The target is the endoribonuclease YbeY from Pseudomonadota: MTAISLSVQYATHMPHLPTKQQLKRWVRAAVRVETEVAIRIVDAEEGRALNSAYRGKDYATNVLTFPLTEEPHLMGDIIICAPVVESEAHAQNKSLEAHYAHLTVHGILHLHGYDHETEPQAELMEALEVTILQKLGYPNPYLFTQDA

The starting design is a 71-residue minibinder: MSLRAIIERYFRRLRLVYARYQRLLRAVSADSSLSEEEKEGKRRIYFIVFLALVGISTQRFIDDVAEYRAQ

The target site centres on strands bearing polar Ser5, Ser7 and Gln9, charged Glu36, Arg40 and Asp77, and nonpolar Phe66, Met75 and Ile79. Target loop residues Leu68 and Thr69 and helical residues Leu50, Ala53 and Tyr54 also contribute. The binder meets this surface with two helices, and every edit is to the binder. All structures and outcomes here are computed, not measured.

## Variant 1: position 12

What happens on changing arginine 12 to glycine in helix 1?

Result: Predicted binding is essentially unchanged, and Arg12 stays. Its salt bridge with target Glu36 disappears with nothing in its place, so that pairing seems dispensable.

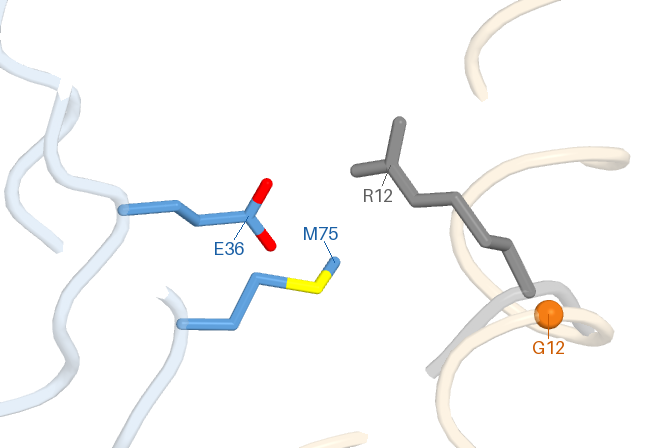
Arginine 12 (gray) to glycine (orange), with target Glu36 and Met75 in blue. These views use one predicted model apiece and draw its polar contacts as dashes; the discussion ignores those that don't recur across predictions.

## Variant 2: position 16

How does changing leucine 16 to alanine, one turn along, compare?

Result: It scores above the starting design and is carried forward. Leucine rests against target Thr69 and Met75, whereas alanine only grazes them. The contacts alone do not explain the gain.

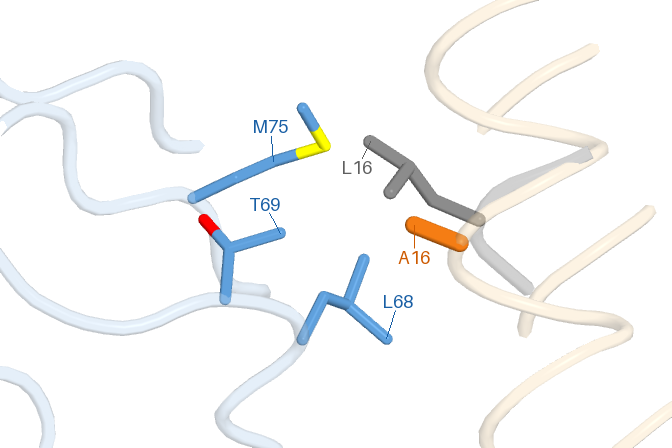
Leucine 16 to alanine, beside target Leu68, Thr69 and Met75.

## Variant 3: position 53

In helix 2, what follows from changing leucine 53 to lysine?

Result: Predicted binding is sharply reduced, so Leu53 stays. Leucine lies against target Phe66 and Asp77. Lysine keeps the former and hydrogen-bonds to the target Pro67 backbone, but forms no salt bridge with the aspartate. Burying an unpaired charge is probably costly.

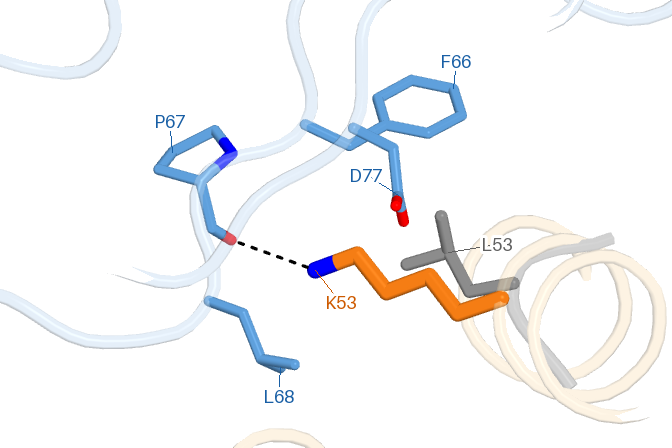
Leucine 53 to lysine, with target Phe66, Pro67 and Asp77.

## Variant 4: position 60

What about arginine 60 to tryptophan, further along helix 2?

Result: This edit is expected to enhance affinity and is kept. Arginine hydrogen-bonds to target Ser5 and pairs with target Glu36. Tryptophan instead spreads over target Ser5 through Ser7 and Glu36 through Ala38, suggesting that a broad ring suits these strands better than those polar links.

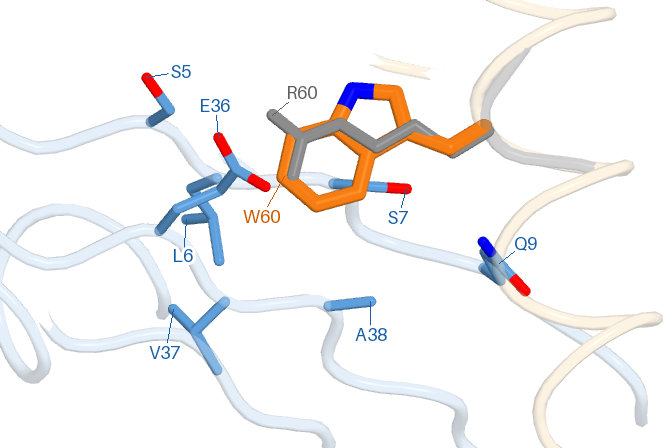
Arginine 60 to tryptophan, with target Ser5 through Ser7 and Glu36 through Ala38.

## Variant 5: positions 13 and 60

How do arginine 13 to tyrosine and tryptophan 60 to asparagine fare together?

Result: The pair scores far below the best design so far and is dropped. In helix 1, Tyr13 trades salt bridges with target Glu36 and Asp77 for hydrogen bonds to the target backbone. Asn60 replaces broad strand coverage with a hydrogen bond to target Gln9. Either loss could be responsible.

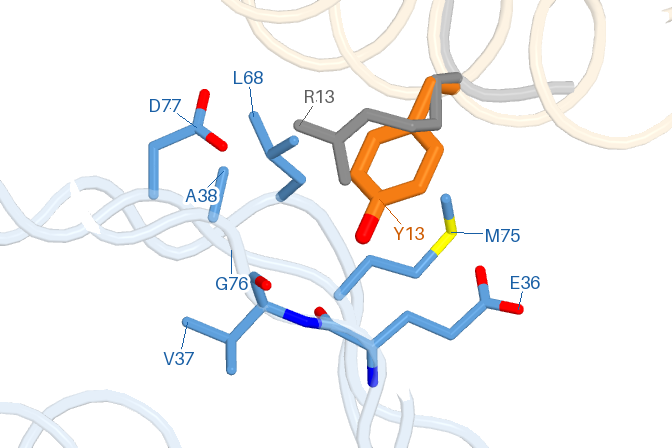
Arginine 13 to tyrosine, near target Glu36, Val37, Met75 and Asp77.

## Variant 6: position 53

What does changing leucine 53 to glutamate do?

Result: It underperforms in silico and is set aside. Glutamate still touches target Phe66, but brings a negative charge close to target Asp77, which probably repels it.

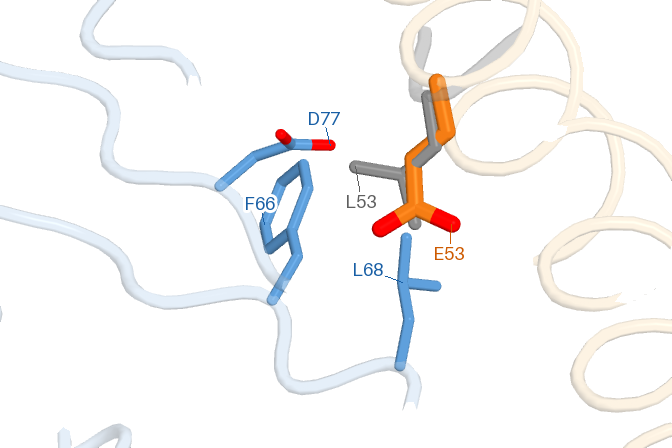
Leucine 53 to glutamate, beside target Phe66, Leu68 and Asp77.

## Variant 7: position 52

What is the effect of alanine 52 to valine in helix 2?

Result: The variant scores about level with the best design so far, which keeps Ala52. Valine settles against target Leu50, which alanine scarcely reaches, while binder Arg13 loses contact with target Met75.

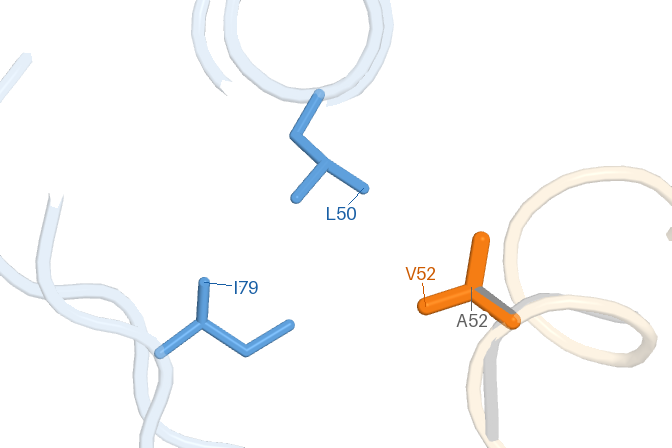
Alanine 52 to valine, with target Leu50 and Ile79.

## Variant 8: position 45

How does isoleucine 45 to valine, earlier in helix 2, perform?

Result: Predicted binding holds about steady, and the edit is not kept. Both side chains contact target Ala53, so isoleucine's extra carbon appears unimportant.

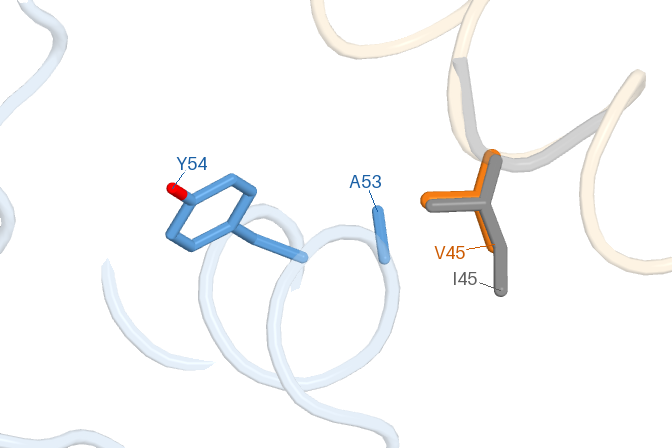
Isoleucine 45 to valine, near target Ala53 and Tyr54.

## Variant 9: positions 16 and 56

What comes of combining alanine 16 to glutamine with isoleucine 56 to alanine?

Result: Together they are expected to reduce affinity greatly, and neither is kept. Gln16 restores contact with target Thr69 and Met75. In helix 2, Ala56 retains the backbone hydrogen bond to target Gln9 but loses the packing against target Arg40, Asp77 and Ile79. That gap is a plausible cause, though the edits are not separated.

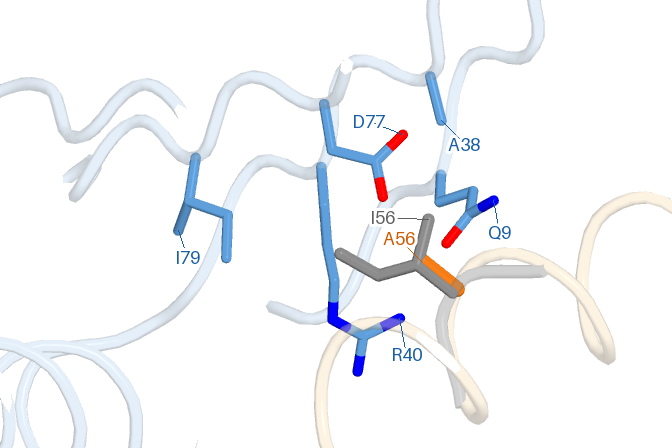
Isoleucine 56 to alanine, with target Gln9, Arg40, Asp77 and Ile79.

## Variant 10: positions 56 and 63

How about isoleucine 56 to serine with aspartate 63 to leucine?

Result: This variant underperforms heavily in silico and is discarded. Ser56 hydrogen-bonds to target Asp77 but gives up isoleucine's packing, and binder Arg13 loses its salt bridge with target Glu36. Position 63 only skims the target either way, making serine the likelier, though unproven, cause.

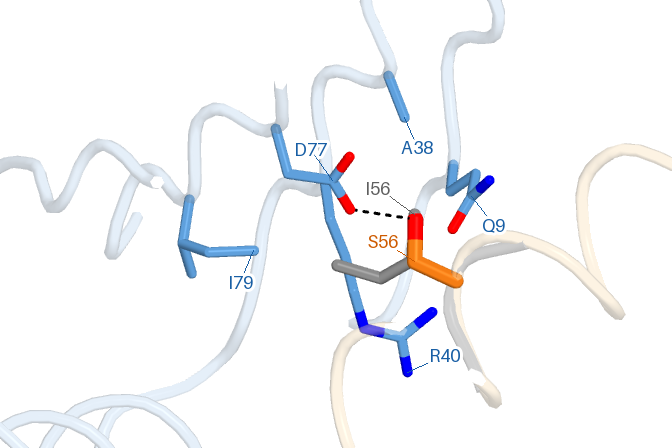
Isoleucine 56 to serine, with target Gln9, Arg40, Asp77 and Ile79.

## Variant 11: position 53

Where does leucine 53 to phenylalanine rank?

Result: It scores below the best design so far, and leucine remains. The ring also contacts target Phe66 and Asp77, but binder Arg13 parts from target Glu36 and binder Ile48 from target Ala53. The extra bulk may shift how the helices sit.

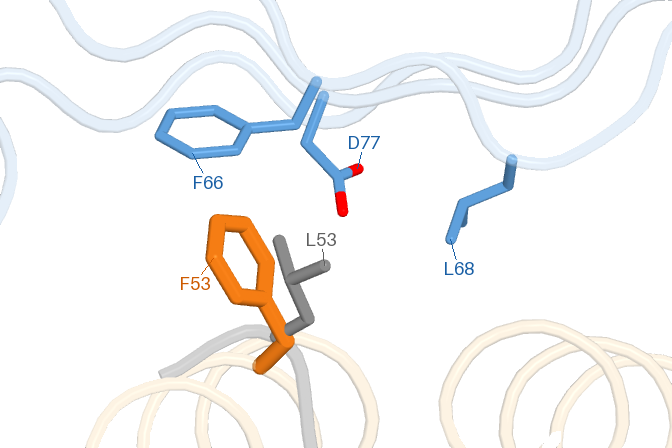
Leucine 53 to phenylalanine, beside target Phe66, Leu68 and Asp77.

## Variant 12: position 48

What happens with isoleucine 48 to asparagine in helix 2?

Result: Predicted binding is about the same, and Ile48 stays. Asparagine nearly loses isoleucine's contact with target Ala53, suggesting that this contact contributes little.

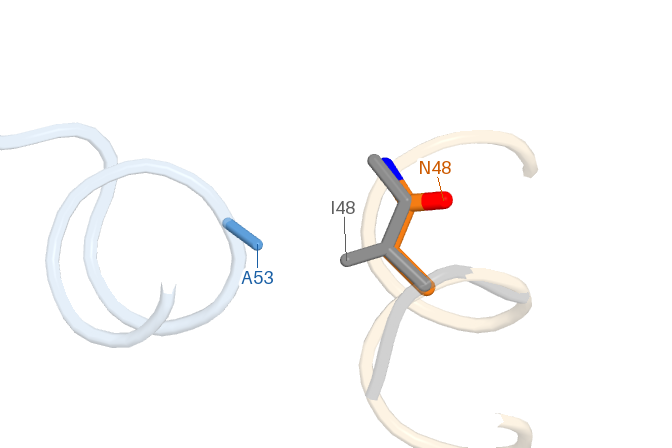
Isoleucine 48 to asparagine, near target Ala53.

## Variant 13: position 56

How does the design respond to isoleucine 56 to arginine?

Result: Predicted binding falls steeply, so the edit is dropped. Arginine keeps isoleucine's contacts and adds a salt bridge with target Asp77, but binder Arg13 loses target Glu36 and Met75. A long, positive side chain beside target Arg40 may cost more than the new pairing returns.

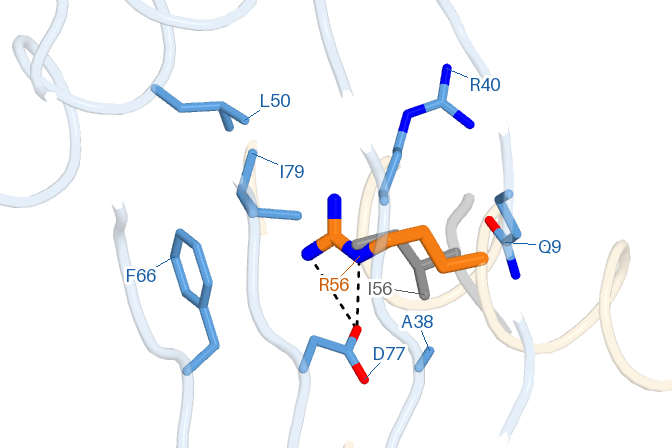
Isoleucine 56 to arginine, with target Gln9, Arg40, Asp77 and Ile79.

## Variant 14: position 17

In helix 1, what does valine 17 to tyrosine do?

Result: The edit is expected to reduce affinity and is not kept. Tyrosine preserves contact with target Leu68 and hydrogen-bonds to target Asp77, while binder Arg13 loses target Met75. The larger ring may crowd that neighbouring arginine.

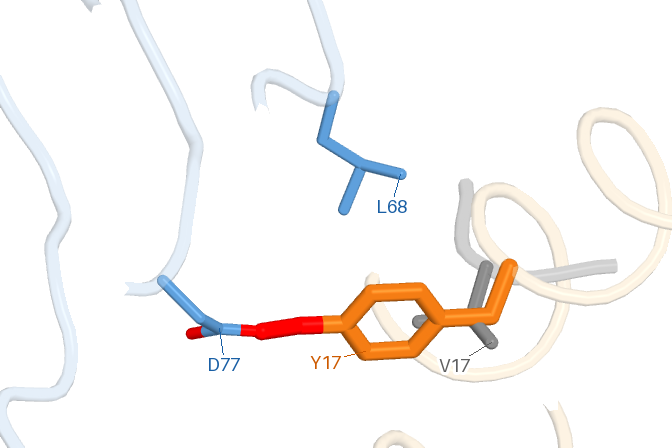
Valine 17 to tyrosine, beside target Leu68 and Asp77.

## Variant 15: positions 52 and 56

How do alanine 52 to leucine and isoleucine 56 to glutamine perform together?

Result: They underperform in silico, and both are set aside. Leu52 reaches target Leu50 and Ile79, while Gln56 loses the latter and hydrogen-bonds to target Asp77. Binder Arg13 again loses target Glu36. The outcome fits a preference for nonpolar packing at position 56, although leucine may share the blame.

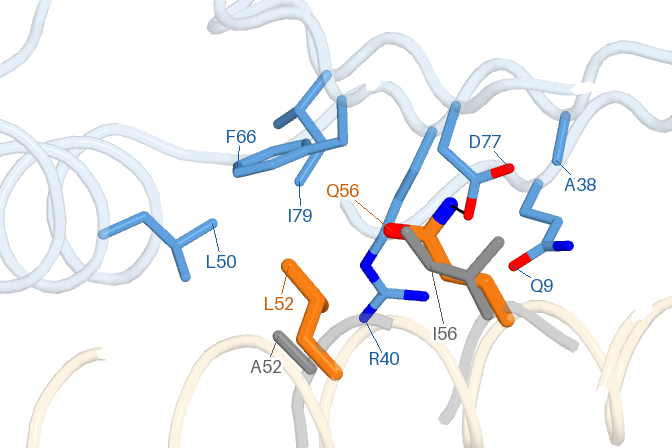
Isoleucine 56 to glutamine and alanine 52 to leucine, with target Arg40, Leu50, Asp77 and Ile79.

## Variant 16: position 20

What follows from arginine 20 to tyrosine in helix 1?

Result: Predicted binding hardly moves, and the edit is not adopted. Tyrosine hydrogen-bonds to target Tyr54 and lies against target Phe66, Pro67 and Leu68, all of which arginine only brushes. Binder Arg23 also gains hydrogen bonds to the target backbone. The contacts do not explain why no gain follows.

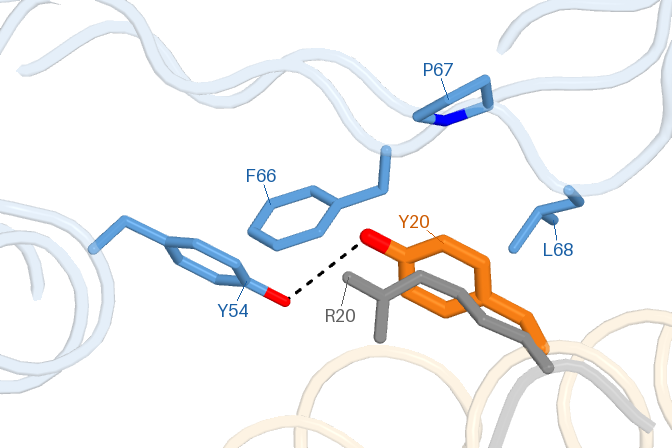
Arginine 20 to tyrosine, with target Tyr54, Phe66, Pro67 and Leu68.

## Variant 17: positions 20 and 45

What about arginine 20 to phenylalanine with isoleucine 45 to glycine?

Result: The pair outperforms the best design so far in silico, and both edits are kept. Phe20 nestles against target Tyr54, Phe66, Pro67 and Leu68, while Gly45 nearly loses target Ala53. Binder Arg23 gains hydrogen bonds to the target backbone, and binder Leu24 meets target Tyr54, though binder Ile56 loses target Ile79. A ring without a hydroxyl may suit this largely nonpolar patch, but neither edit is tested alone.

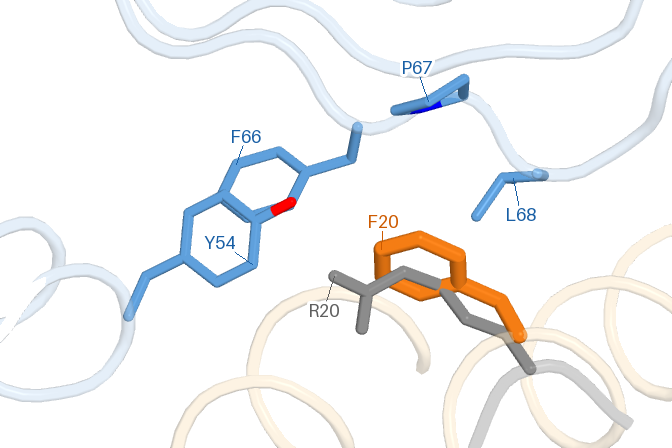
Arginine 20 to phenylalanine, with target Tyr54, Phe66, Pro67 and Leu68.

## What the target wants

The best design overall carries Ala16, Phe20, Gly45 and Trp60, and scores far above the start: MSLRAIIERYFRRLRAVYAFYQRLLRAVSADSSLSEEEKEGKRRGYFIVFLALVGISTQWFIDDVAEYRAQ

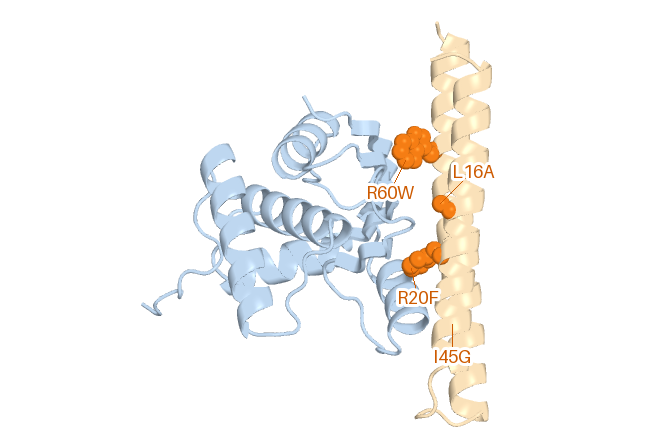
The final complex, with the target pale blue, the binder pale orange and side chains that differ from the start as orange spheres.

The predictions favor medium-sized aliphatic side chains in the middle of helix 2: Leu53 against target Phe66 and Asp77, and Ile56 against target Arg40 and Asp77. They also favor a broad tryptophan ring at binder position 60, covering the target's strands.

On helix 1, the favored design has Arg13 pairing with target Glu36 and Asp77, a small alanine at 16, and compact Val17 against target Leu68. Phe20 covers the patch around target Tyr54 and Phe66, though its predicted benefit appears only alongside Gly45. Binder positions 12, 45, 48 and 52 tolerate the single edits tried.

The predictions disfavor charge or an aromatic ring at binder position 53, tyrosine at 17, and every variant that replaces Ile56. Target Asp77 may look like an inviting polar partner, but each variant that adds a hydrogen bond or salt bridge to it scores lower, so preserving the nonpolar packing around it appears the better choice.